Q: The target is an MmcQ-like protein from Geodermatophilaceae: MDAAQAAALALALPGVTEADHHGRRSFRVGAGKVLATVPEDGVLNVMVGEDLARAVSAQPGIELLWWGQRLSGVRVQLAVVEPGQLEELLLDAWSHKAPAALRRQRGD

The starting binder is a nanobody: QVQLQESGGGLVQPGGSLRLSCAASGFTFSRHSMSWVRQAPGEGREWVSTIGVILGIPYYADSVEGRFTIARDNVKNTLYLLMDSLKSDDTAVYYCARRDLRAPNWALGYWGQGTQVTVSS

Co-folded model of the target and the binder:
Amino acid sequence: MDAAQAAALALALPGVTEADHHGRRSFRVGAGKVLATVPEDGVLNVMVGEDLARAVSAQPGIELLWWGQRLSGVRVQLAVVEPGQLEELLLDAWSHKAPAALRRQRGD
Amino acid sequence: QVQLQESGGGLVQPGGSLRLSCAASGFTFSRHSMSWVRQAPGEGREWVSTIGVILGIPYYADSVEGRFTIARDNVKNTLYLLMDSLKSDDTAVYYCARRDLRAPNWALGYWGQGTQVTVSS
């Protein structure tokens, strides 16, 4: 999977828009909460919940993403990650960032 | 508890078609990517196809690309595999599977009991 395909998946989630943040692509929902960023070619940061981040960090192409001592999510190598798994990571990140009304629209 | 039940397998001649179904319960089906995995006699498990959770984008193993079609019905909580142009190499038990994101491989995910597909003349 490449960055264009990952961007298309993120943008398909309800209420997600793309914005530039200091020269980097970011994907945001609701009041501008970031669910994913593109720090470099072939890499996607995905702001999943802490429990999921720790649980998936042992998988190939997935690393913990830290902001200081705060676990912010995972750093994903797009060439390595299974596409269906990336979609579930994006959905989890979206679920943590999206307003309740949007979450109800997606179903449950 | 997660439950997956496959059906639709059978004996078919080369070049024939089958449609497999998988009834899902015990989880929110629409929030998960879903997969088909197969196992031929004496062999390891082989990933066949995945349908994504966000846009329903299908992904296929090279060995089945162009011959198989994965689909899902989030209202009926059912996963499908339409198999066309079947070959003897497609003979296997076919499993409906949901990946456990916390597991490093498919062995630790959620699986059905499987349905036998046999392709022979």

Where do they meet?

A: The site spans the target's helices and loops, mixing hydrophobic residues such as L9, L13, L52 and L91 with acidic E82, E87 and E88. Numbering is sequential along each chain, with no antibody scheme. None of these binders has been made or assayed; structures and outcomes alike are predictions.

Q: What does the first round, G52K in CDR2, do?

A: Computed binding goes down sharply. Glycine only grazes target E87, whereas lysine presses against it. The binder shifts, and its S33 loses contact with target G84 and E88, suggesting there is little room for a long side chain.

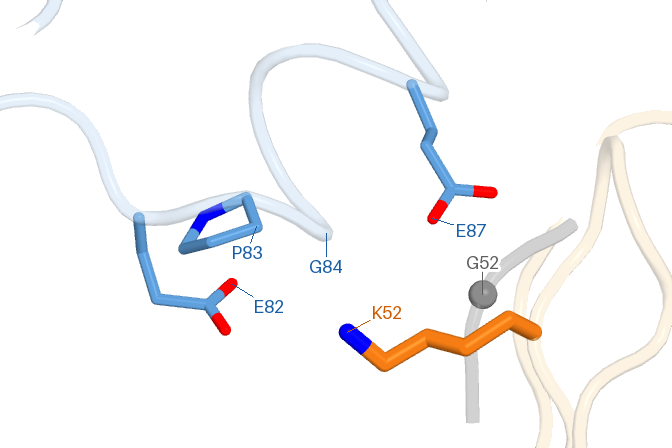
G52K near target G84 and E87, with the old side chain gray, the new one orange and target residues blue. These views use one predicted model apiece and draw its polar contacts as dashes; the discussion ignores those that don't recur across predictions.

Q: And I54N, in the same loop?

A: A large predicted loss. Isoleucine nestles against target L9, L13, E87 and L90, while the asparagine variant cannot be placed reliably. A polar amide probably suits this leucine-rich patch poorly.

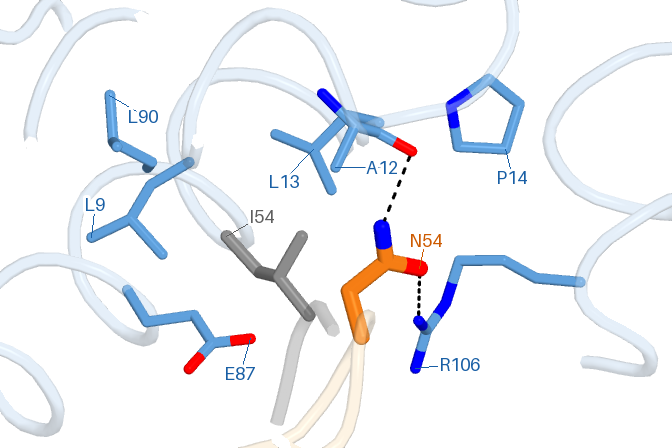
I54N among target L9, L13, E87 and L90.

Q: How does V53M fare next door?

A: It is superior by the score and becomes the current lead. Like valine, methionine touches target E87, E88 and L91, and its backbone keeps a hydrogen bond to E87, though not the one to R106. Binder T50, L55 and I57 gain contacts with target P83, A8 and L9, respectively, which may outweigh losses elsewhere.

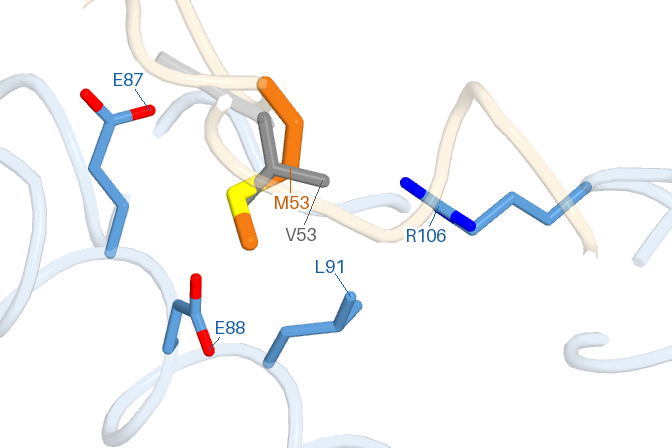
V53M beside target E87, E88, L91 and R106.

Q: What if that methionine becomes alanine, M53A?

A: Computed binding goes up, making this the current lead. Alanine gives up the side-chain packing, but its backbone bonds to both target E87 and R106. Binder I54 now reaches target L90 and L91, and binder H32 hydrogen-bonds to target E88. The smaller residue may let its neighbors settle better.

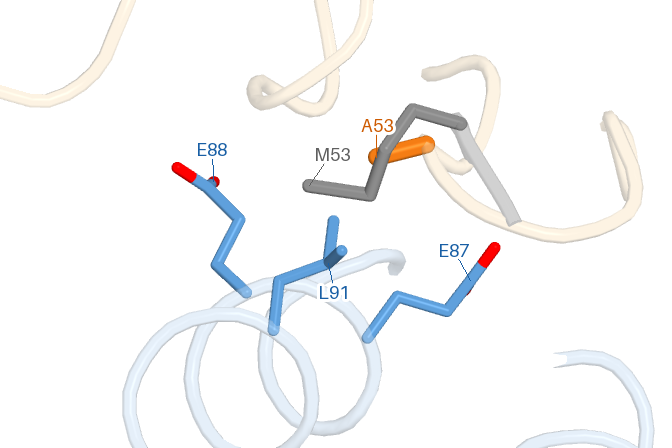
M53A beside target E87, E88 and L91.

Q: With A53 in place, what about G52Q?

A: It is a much poorer predicted binder. Glutamine leans on target E87, which glycine hardly reaches. Binder S33 gains a hydrogen bond to that glutamate but loses its hold on target G84 and E88. As with lysine, crowding seems likely.

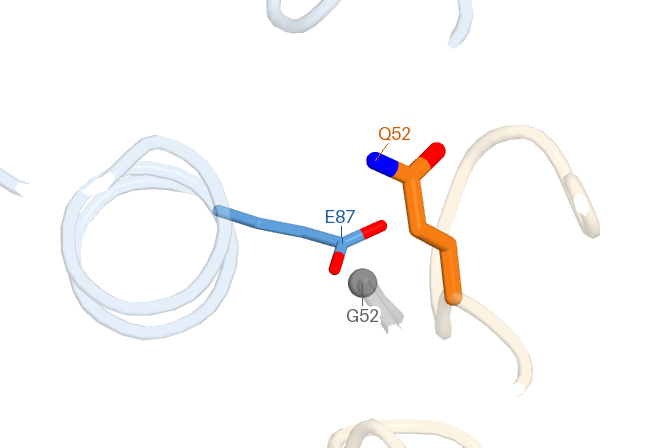
G52Q next to target E87.

Q: What happens with S30V in CDR1?

A: Predicted binding is essentially unchanged, so the current lead keeps serine. Either residue hydrogen-bonds to target R106 through its backbone, which may be why the side chain matters little.

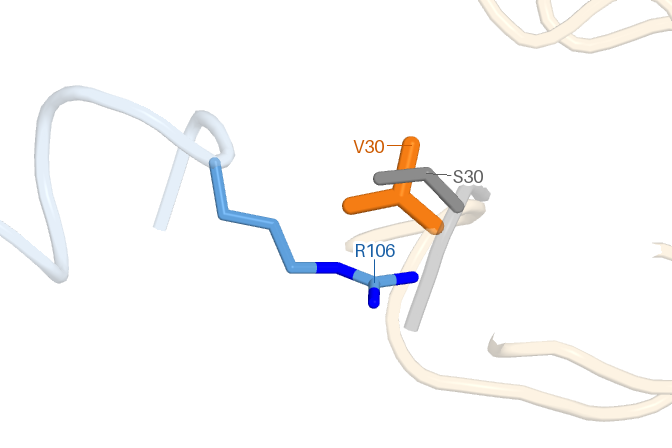
S30V next to target R106.

Q: And G52A, back in CDR2?

A: This swap is expected to reduce affinity greatly. Glycine's light touch on target E87 gives way to a complex too uncertain to interpret. Even a methyl group may be too much here, or the loop may need a backbone shape that only glycine adopts easily.

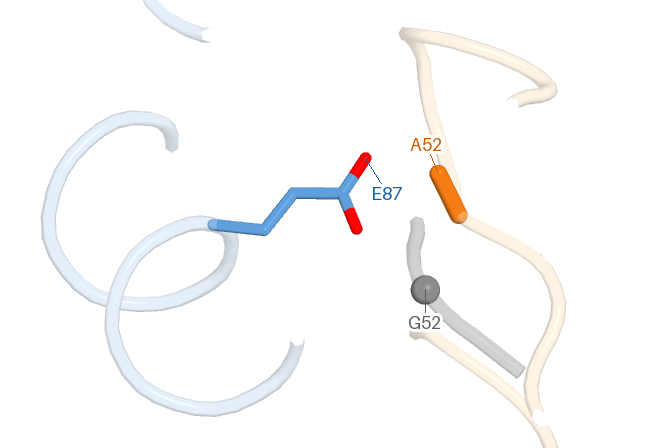
G52A alongside target E87.

Q: What does S33D do in CDR1?

A: It is far inferior by the score. Serine fits against target G84 and E88 and hydrogen-bonds to the G84 backbone. Aspartate loses that bond and, although its backbone bonds to E88, brings a negative charge close to that glutamate, where repulsion is likely.

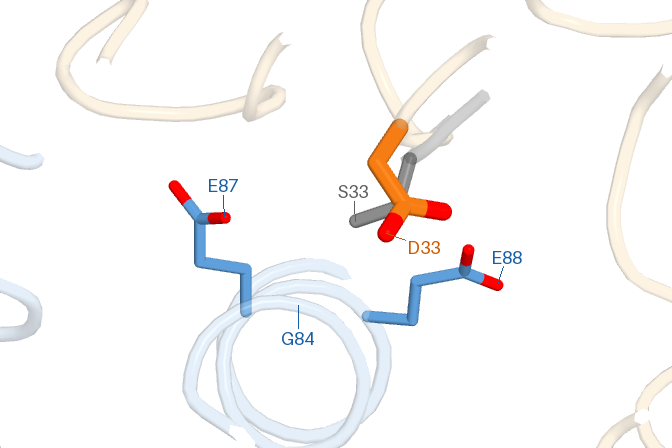
S33D near target G84, E87 and E88.

Q: How does the round with I54R go?

A: Computed binding falls steeply. In the current lead, isoleucine contacts target L9, L13, E87, L90 and L91; with arginine, no dependable binding arrangement emerges. Despite the glutamate nearby, a long, charged side chain appears ill suited to these leucines.

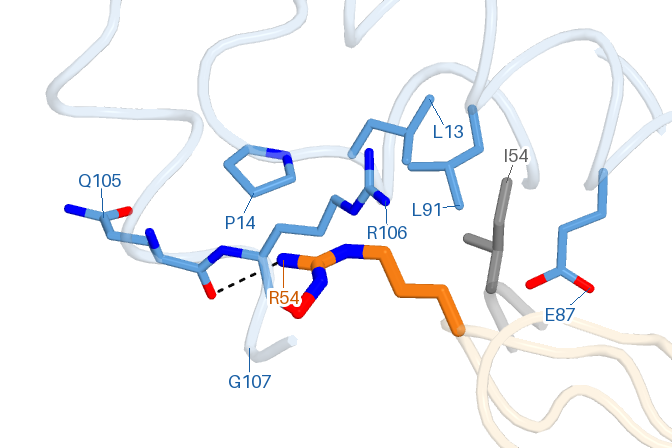
I54R among target L13, E87, L91 and R106.

Q: And I54T at the same position?

A: The predicted loss is large. Threonine, branched like isoleucine but shorter and polar, hydrogen-bonds to target E87 and touches A12 and L13. It no longer reaches target L9, L90 or L91, and the polar bonding apparently cannot replace that hydrophobic contact.

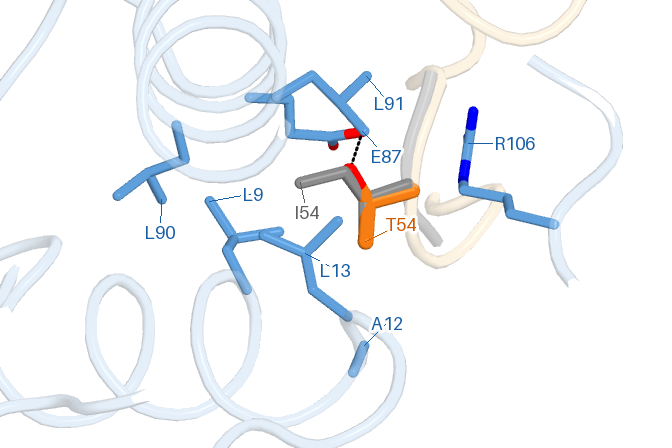
I54T among target L9, A12, L13, E87, L90 and L91.

Q: What about N105Y in CDR3?

A: It makes a poorer predicted binder. Asparagine's backbone bonds to that of target A55, whereas tyrosine lies against target E82 and makes its backbone bond there. Neighboring binder W106 loses contact with target L52, V56 and E88, which may account for the cost.

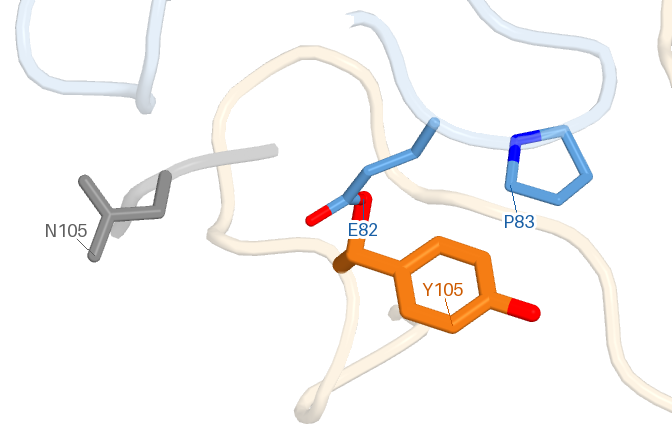
N105Y near target E82 and P83, with the old binder overlaid on the new pose.

Q: How does R31T in CDR1 compare with the current lead?

A: Computed binding goes down. Arginine rests against target D108, while threonine only brushes target E88, L91 and R106. The hydrogen bond from binder H32 to target E88 also disappears, so this loop seems to lose contacts without a good substitute.

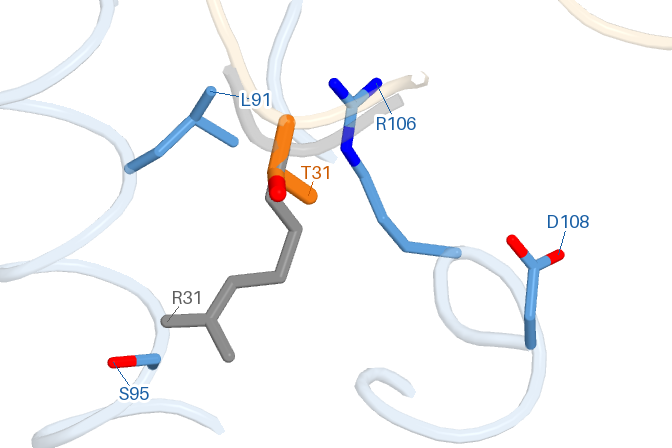
R31T near target L91, R106 and D108.

Q: And R31N?

A: It is about level by the score, and arginine stays. Asparagine trades the contact with target D108 for a hydrogen bond to target R106, while binder A53 loses its own bond to that residue. Positive charge therefore looks dispensable here if another contact takes its place.

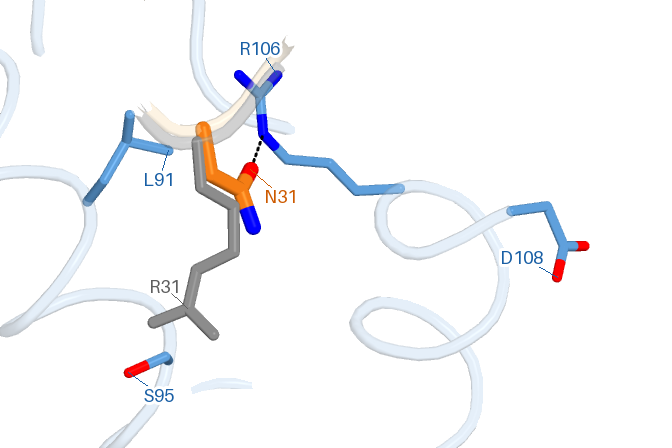
R31N near target L91, R106 and D108.

Q: What comes of A53L in CDR2?

A: It is expected to reduce affinity substantially. Leucine touches target L91 and keeps the backbone bond to E87, but loses the one to R106. The binder shifts, and its S30, H32 and S33 lose hydrogen bonds. Since flexible methionine is superior to valine by the score, size alone is an unlikely explanation; leucine's particular branched shape may fit badly.

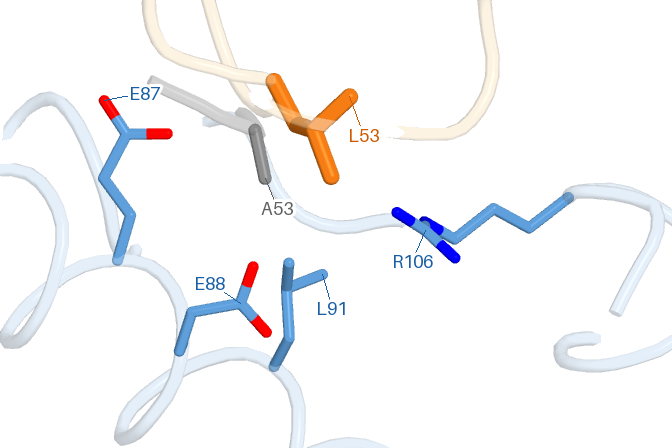
A53L beside target E87, E88, L91 and R106.

Q: What about L55F, farther along that loop?

A: A large predicted loss. Leucine lies against target L9 and A12, but the phenylalanine variant has no trustworthy placement, so contacts cannot settle the cause. The rigid ring may be too bulky for this spot.

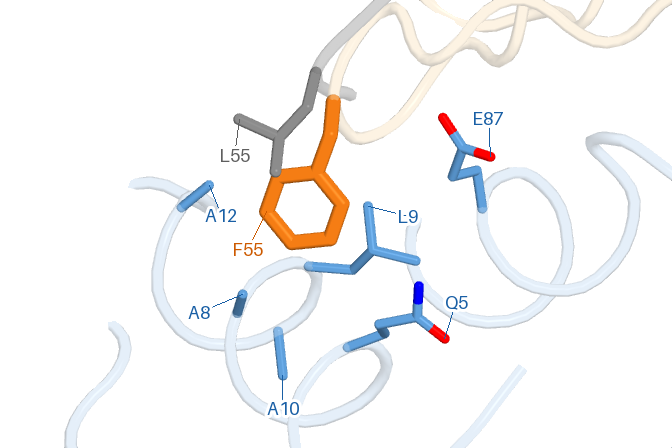
L55F near target A8, L9 and A12, with the variant overlaid on the earlier design's pose.

Q: And S33K in CDR1?

A: Computed binding drops sharply, despite the acidic surroundings. Lysine still touches target G84 and E88, but bonds to the backbone of P83 instead of G84. Binder W47 and T50 lose their contacts with target P83, as they do with aspartate. Both charges fare badly, suggesting that serine's small size and specific hydrogen bond are what count.

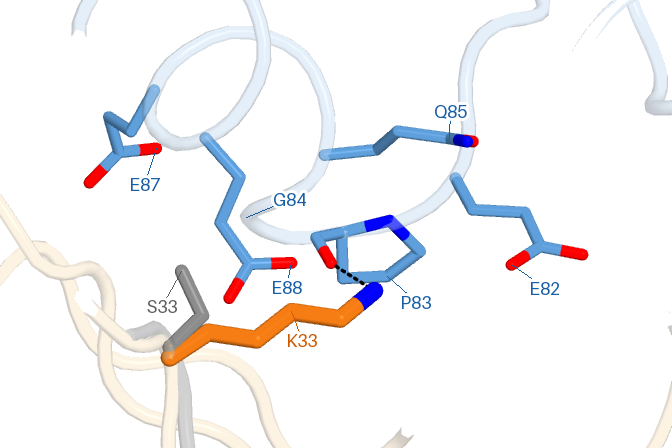
S33K near target P83, G84 and E88.

Q: Which design is best overall?

A: The best predicted binder differs from the start only by V53A, reached by way of methionine: QVQLQESGGGLVQPGGSLRLSCAASGFTFSRHSMSWVRQAPGEGREWVSTIGAILGIPYYADSVEGRFTIARDNVKNTLYLLMDSLKSDDTAVYYCARRDLRAPNWALGYWGQGTQVTVSS

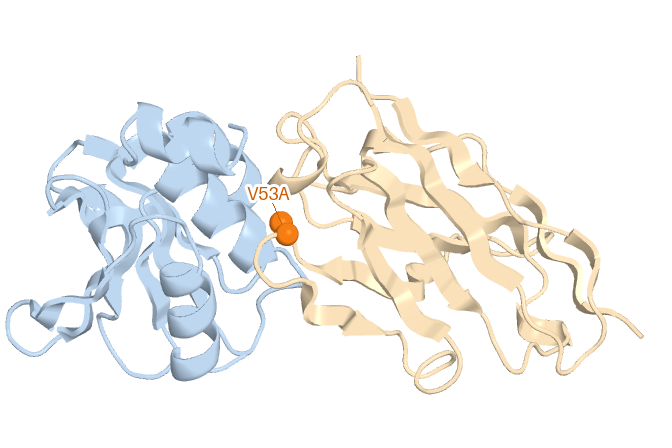
The whole final complex, with the target pale blue, the binder pale orange and the V53A side chain as orange spheres.

Q: So what does this target want from a binder?

A: The predictions favor hydrophobic side chains of the right shape in CDR2: I54 against target L9, L13, L90 and L91, and binder L55 against target L9 and A12. Beside them, they favor glycine at binder position 52 and alanine at 53, whose backbone bonds to target E87 and R106.

In the confidently modelled final interface, the binder's small, polar S33 bonds to target G84, and its H32 to target E88. Binder W47, T50 and Y59 gather around target P83. In CDR3, R99 forms salt bridges with target E82 and E88, while binder W106 covers a patch including target L52, V56 and L89. Of these, only S33 is probed by swaps.

Binder positions 30 and 31 allow some variation, though threonine at 31 is a predicted loss. The predictions argue against adding a side chain at 52, leucine at 53, polar or charged residues at 54, phenylalanine at 55, either charge at 33, and tyrosine at 105.